Researcher: The target is the flagellar FliJ protein from Burkholderia: MSIPLFEGFSRRHQVRQALAERDKQVASLDSARQRAALEAWSSYQALKVAFETVAQSEALLRTAMKSSEVAEKRYRLGVGNMLEVLSAQRALADSRQRRVEAISEWSRQRVRFGAALGRVGDEDIDLEVDDGKS

The starting nanobody, numbered sequentially along its chain, is: QVQLVESGGGLVQPGGSLRLSCAASGFTFSNAIMTWVRQAPGKGPEWIADITMGSFTDRDDSTKGRFTISRDNAKNTLYLQMTSLKPEDTALYYCTAPFLDEEEGFVLLMYRGPGTQVTVSS

The two are predicted to dock like this:
């Protein structure tokens, strides 16, 4: 039924305890487990950055959409010029592309993180506290 | 604690419509990127649609004109409006809620609910 992902929401203290237990097991000289723990940590950091980049790209896109709308309205009313419209349309297209790239990167990093957690293979010490569902 | 509960599935004739709901609790729903996924028997999971914290949506091309994702942040609920249903849409539908909140001590979570069955049959 459940996919091998985190379940539940955890308090800060409980999350820190789970991460500390994982770090102790990594230090036990099991090279395969050490590589898996490092990849999980690295992919977590990359996923965090990708998530923030999505938010930034959407804020920029929203601004570019407003600027394009204003430029087009000004042109229709005879108080703006075509250069202003074309410049705003270029910025809008660039912003749309940046959002597509941010979403794609976030999707890739989500998959990478899920795979990295699977390689750790230890549901007893995952990154979240058990919520009592089992 | 995070919970996702899907509902609204059932048996429907081809051409019919359903609206699926995903009730969320235990996290800041408005900050999450929410996703609908489906899984038919004997197949791998199939991504359907995302809706971001900024309410932009992305959908799979095969369902683009028929399925619409939306969210109600006041009710902490994600929706999937399905129309023109076909037998190949028969699957278990579930939502996912990856998010990150370092201030509260949360980590990025990849939750899914237990799903709601949609069966399209004559």
């Amino acid at each position: 039924m459940s996919i091998p992902l985190f379940e539940g929401f955890s308090r800060r203290h409980q999350v820190r305890q789970a991460l500390a237990e994982r770090d102790k097991q990594v230090a036990s000289l099991d090279s395969a487990r050490q590589r898996a723990a490092l990849e999980a940590w690295s992919s977590y950091q990359a996923l965090k950055v990708a998530f923030e980049t999505v938010a930034q790209s959407e804020a920029l896109l929203r601004t570019a959409m407003k600027s394009s709308e204003v430029a087009e309205k000004r042109y229709r009313l005879g108080v703006g010029n075509m250069l202003e419209v074309l410049s705003a349309q270029r910025a809008l297209a660039d912003s749309r592309q940046r959002r597509v790239e941010a979403i794609s990167e976030w999707s890739r990093q989500r998959v990478r993180f899920g795979a990295a957690l699977g390689r750790v293979g230890d549901e007893d010490i995952d990154l979240e506290v058990d919520d009592g569902k089992s | 604690q995070v919970q996702l509960v899907e509902s609204g599935g059932g048996l429907v004739q081809p051409g019919g419509s359903l609206r699926l709901s995903c009730a969320a609790s235990g996290f800041t729903f408005s900050n999450a990127i929410m996703t609908w996924v489906r899984q038919a028997p004997g197949k791998g999971p199939e991504w359907i649609a995302d809706i971001t914290m900024g309410s932009f949506t992305d959908r799979d091309d095969s369902t683009k004109g028929r399925f619409t994702i939306s969210r109600d942040n006041a009710k902490n609920t994600l929706y999937l409006q399905m129309t023109s249903l076909k037998p190949e849409d028969t699957a278990l539908y579930y939502c996912t809620a990856p998010f990150l909140d370092e201030e509260e001590g949360f980590v990025l979570l990849m939750y899914r609910g237990p799903g709601t069955q949609v069966t399209v049959s004559s």

Modeller: All structures and binding effects here are computed predictions, and experiments might show something different.

Researcher: What does D50Q+F106R do to the nanobody?

Modeller: It ranks worse than the start, which remains the incumbent. Binder Asp50, in CDR2, only grazes target Trp106 and Arg110, while binder Phe106, in CDR3, has no stable contact. The candidate cannot be placed reliably, so the contacts offer no explanation, and neither substitution can be singled out.

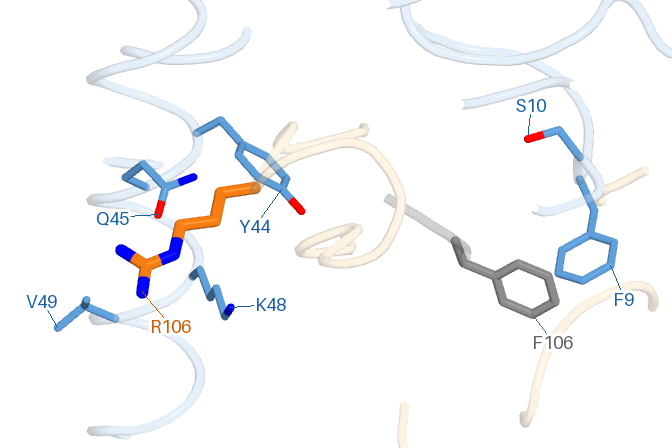
F106R is overlaid on the earlier pose, with the old side chain gray, the new one orange and target residues, including Tyr44 and Lys48, blue. These views use one predicted model apiece and draw its polar contacts as dashes; the discussion ignores those that don't recur across predictions.

Researcher: What about D58A+F106V?

Modeller: This ranks better and becomes the incumbent. In CDR2, Asp58 trades its salt bridge with target Arg99 for alanine packing against target Ile103. Binder Val106 rests against target Lys48 and hydrogen-bonds to it through the backbone. The binder shifts, and its Asp50 gains a hydrogen bond to target Ser107. Smaller side chains may permit a closer fit, though either substitution could be responsible.

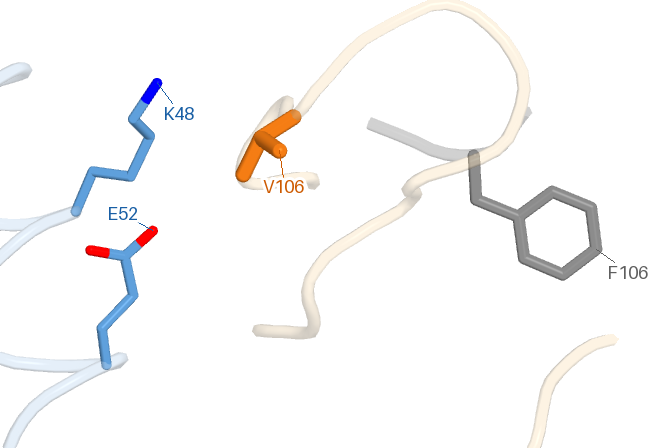
F106V appears near target Lys48 and Glu52, with the old binder overlaid on the new pose.

Researcher: How does E104P+L108F fare in CDR3?

Modeller: It ranks far worse than the incumbent. Binder position 104 has no lasting contact either way. Binder Phe108 keeps leucine's backbone hydrogen bond to target Tyr44 and most of its packing, but loses target Lys48, as does the backbone bond from binder Val106. Proline's rigidity or phenylalanine's bulk might distort the loop.

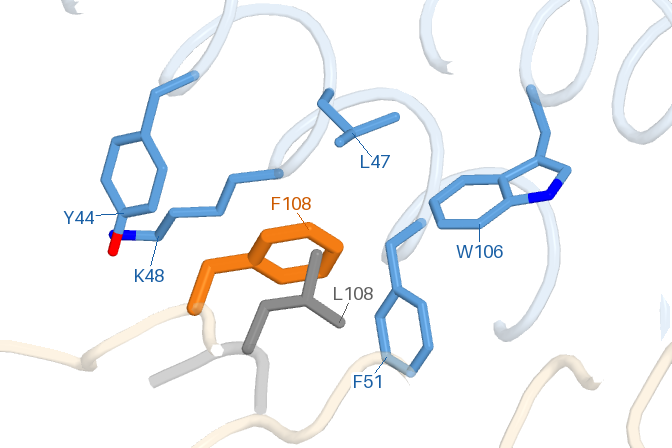
L108F is shown among target Tyr44, Leu47, Lys48, Phe51 and Trp106.

Researcher: And M110S, further along that loop?

Modeller: That is expected to reduce affinity greatly. Binder Met110 lies against target Phe6, Leu47 and Phe113. No dependable pose emerges with serine, which is probably too short and polar to cover this hydrophobic patch.

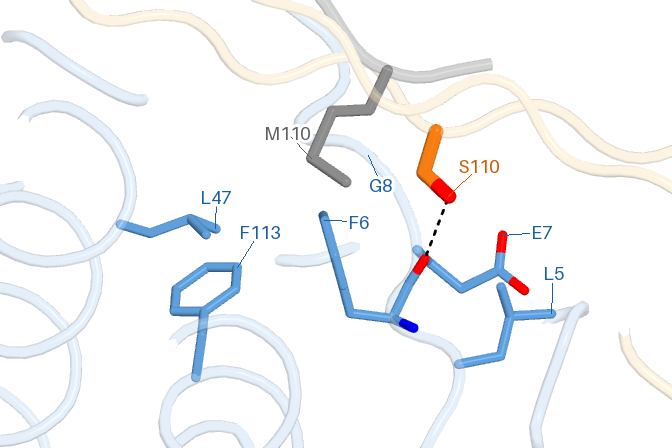
M110S is shown with target residues including Phe6, Leu47 and Phe113.

Researcher: What happens with E104D?

Modeller: The candidate ranks far worse. Aspartate keeps the charge on a shorter side chain, and neither residue holds a steady contact. Binder Val106 and Leu108 both stop packing against target Lys48, suggesting an indirect effect on loop shape.

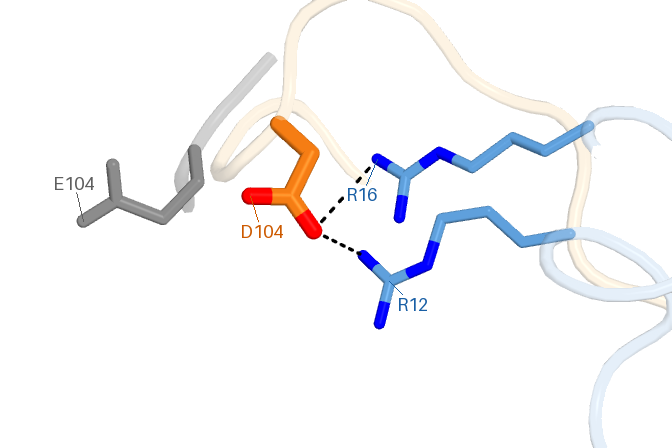
E104D appears near target Arg12 and Arg16, with the old binder overlaid on the new pose.

Researcher: And reversing the charge with E104R?

Modeller: It also ranks far worse. Binder Arg104 finds no stable partner. The pose moves, bringing binder Phe99 against target Tyr44, Leu47 and Lys48, while binder Pro98 and Leu100 leave target Phe51. Since aspartate also suffers, charge alone cannot explain the preference for glutamate.

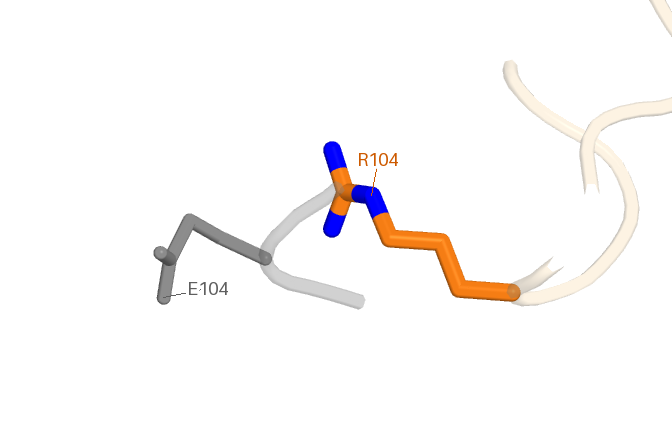
E104R is shown with the old binder overlaid on the new pose and no target residue close enough to draw.

Researcher: What does F56A do in CDR2?

Modeller: A large reduction in affinity is expected. The ring of binder Phe56 covers target Arg99, Val100 and Ile103. The candidate's placement is uncertain, but alanine's methyl group presumably cannot span that surface.

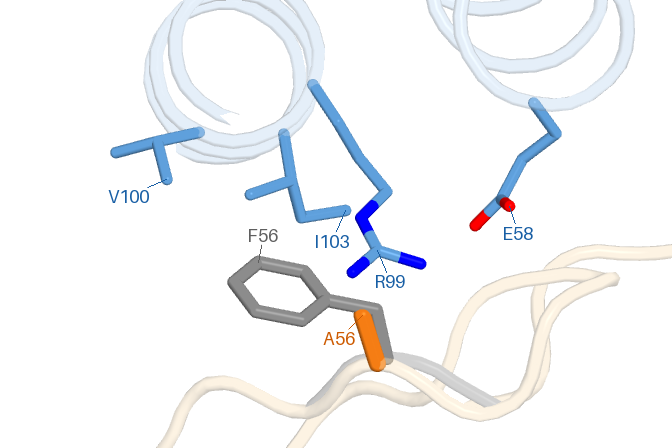
F56A is overlaid on the earlier pose beside target Glu58, Arg99, Val100 and Ile103.

Researcher: How about A58L+L108E?

Modeller: This pair ranks far worse. In the incumbent, binder Ala58 touches target Ile103, and binder Leu108 nestles among target Tyr44, Leu47, Lys48, Phe51 and Trp106. Leucine might crowd the first site, or glutamate might bury a charge in the largely nonpolar second. There is no reliable pose to check either idea.

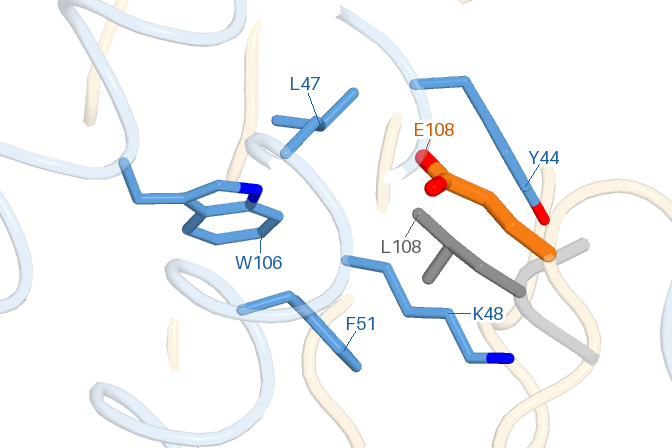
L108E is shown with target Tyr44, Leu47, Lys48, Phe51 and Trp106.

Researcher: What comes of T52H, in CDR2?

Modeller: It is expected to reduce affinity sharply. Binder Thr52 fits against target Val54, Glu58 and Ile103, hydrogen-bonding to the glutamate. Histidine keeps only the Ile103 contact, and in the shifted pose binder Met53 leaves target Phe51 and Ala55. The site seems to suit a small hydrogen-bonding side chain.

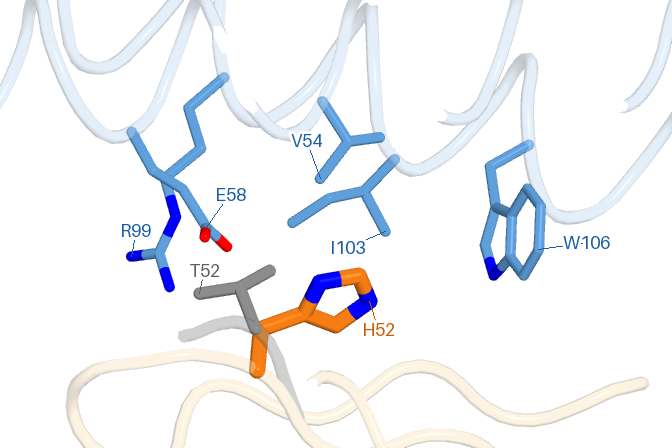
T52H is shown with target residues including Val54, Glu58 and Ile103.

Researcher: And I33F+T52R?

Modeller: It ranks far worse, leaving D58A+F106V as the incumbent. Binder Ile33, in CDR1, meets target Phe51, Val54 and Trp106, sharing the valine with binder Thr52. Enlarging both may overcrowd that spot, but the candidate has no trustworthy pose, and their effects cannot be separated.

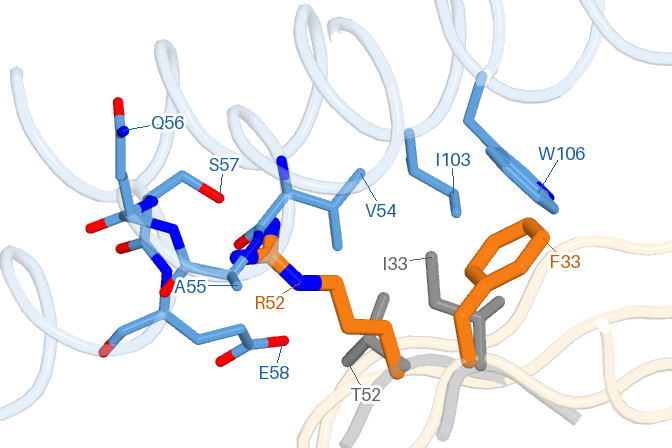
I33F+T52R is overlaid on the earlier pose near target Val54, Glu58, Ile103 and Trp106.

Researcher: What about P98A, in CDR3?

Modeller: It is expected to enhance affinity and is carried forward into the incumbent. Like proline, binder Ala98 contacts target Phe51 and Trp106. The pose adjusts, and binder Asp50 gains a hydrogen bond to that tryptophan, although binder Val106 and Arg112 lose packing against target Lys48 and Leu5, respectively. Freeing the backbone from proline's ring may let the interface settle.

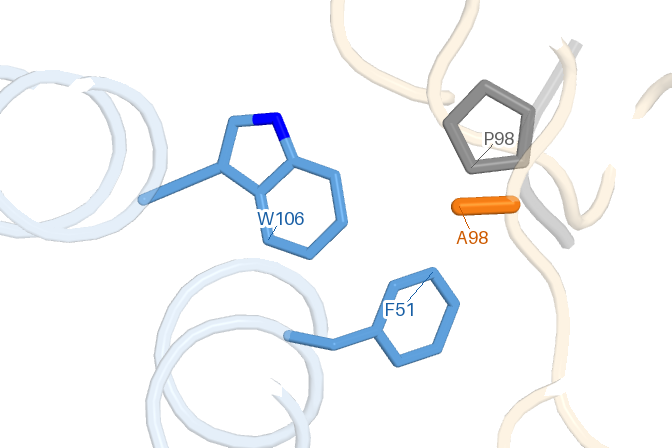
P98A is shown beside target Phe51 and Trp106.

Researcher: How does D50G compare?

Modeller: It ranks far worse than the new incumbent. Binder Asp50 now touches target Ile103, hydrogen-bonds to target Trp106 and Ser107, and forms a salt bridge with target Arg110. Glycine has no side chain to supply these interactions, which plausibly explains why no convincing pose appears.

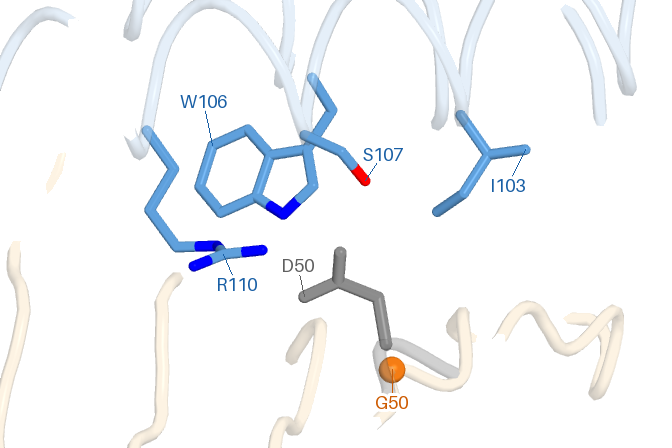
D50G is overlaid on the earlier pose beside target Ile103, Trp106, Ser107 and Arg110.

Researcher: What does M110S do on this background?

Modeller: The candidate ranks worse. Binder Met110 contacts target Leu47 and Phe113, whereas serine holds on to nothing consistently. The pose shifts, and binder Leu108 loses its backbone bond to target Tyr44 while binder Val106 gains one. Methionine appears to anchor the loop.

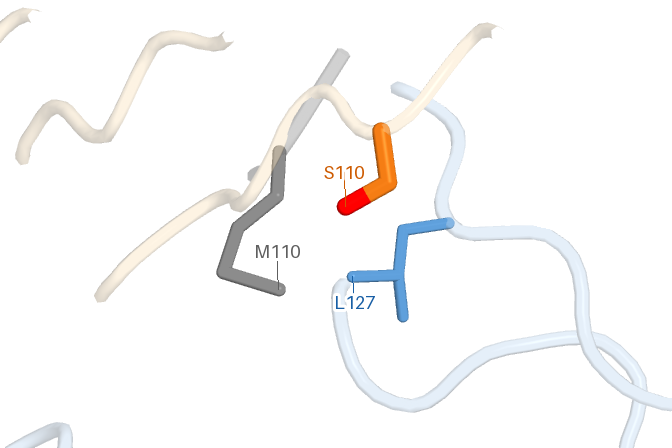
M110S appears near target Leu127, with the old binder overlaid on the new pose.

Researcher: And V106G?

Modeller: It ranks about the same, so the incumbent keeps valine. Despite a shift in pose, binder Gly106 preserves the backbone hydrogen bond to target Lys48. That bond needs no side chain on the binder, which suggests valine's own contribution is small here.

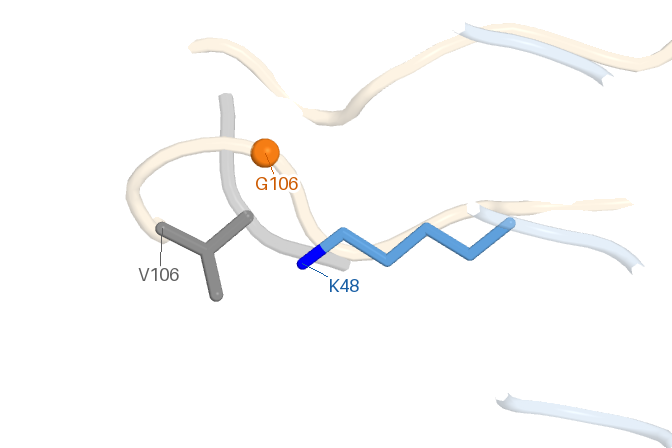
V106G appears beside target Lys48, with the old binder overlaid on the new pose.

Researcher: What about E104R+M110S together?

Modeller: They are expected to reduce affinity. Binder Arg104 reaches target Ser134, but binder Ser110 merely brushes target Leu117, Asp126 and Asp130 in place of methionine's hydrophobic packing. Binder Val106 and Leu108 also lose their backbone bonds to the target. M110S alone already ranks worse, and arginine does not rescue it.

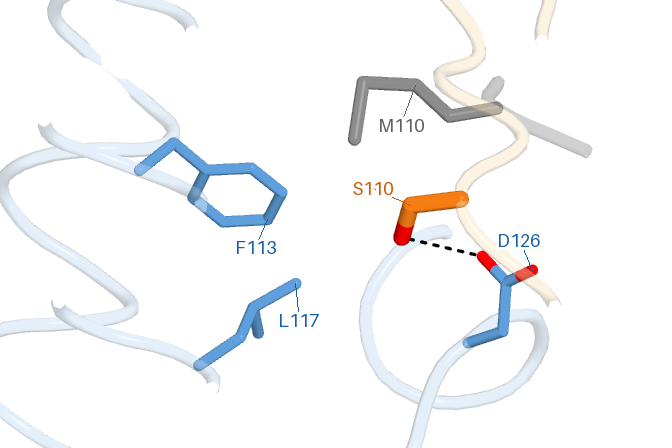
M110S appears near target Phe113, Leu117 and Asp126, with the old binder overlaid on the new pose.

Researcher: Which design is best overall?

Modeller: D58A+P98A+F106V, which ranks far better than the start and has a confidently predicted interface: QVQLVESGGGLVQPGGSLRLSCAASGFTFSNAIMTWVRQAPGKGPEWIADITMGSFTARDDSTKGRFTISRDNAKNTLYLQMTSLKPEDTALYYCTAAFLDEEEGVVLLMYRGPGTQVTVSS

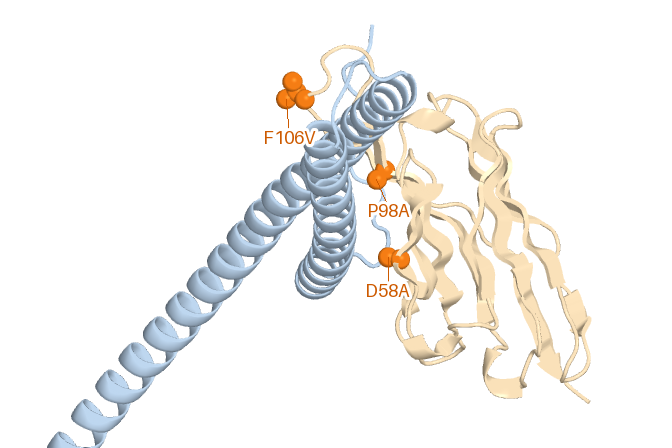
The whole final complex shows the target in pale blue, the binder in pale orange and the side chains changed from the start as orange spheres.

Researcher: What does this target want from a binder?

Modeller: The predictions favor hydrophobic coverage of its helices. Binder Ile33, Met53, Ala98, Leu100 and Leu108 gather around target Phe51, with several also reaching target Trp106. An aromatic ring at binder 56 covers target Arg99, Val100 and Ile103, and a long nonpolar side chain at binder 110 meets target Leu47 and Phe113.

They also favor well-placed polar groups: aspartate at binder 50 for target Trp106, Ser107 and Arg110, threonine at binder 52 for target Glu58, and CDR3 backbone bonds to target Tyr44 and Lys48. In the binder, alanine is preferred to proline at 98, and smaller residues at 58 and 106 are favored as a pair.

The predictions argue against trimming binder positions 50, 56 or 110, enlarging 52, or replacing Glu104, even though it has no steady contact. Bulk at binder 33 or 58, and an aromatic ring or charge at 108, also look unfavorable, but that evidence comes only from paired substitutions.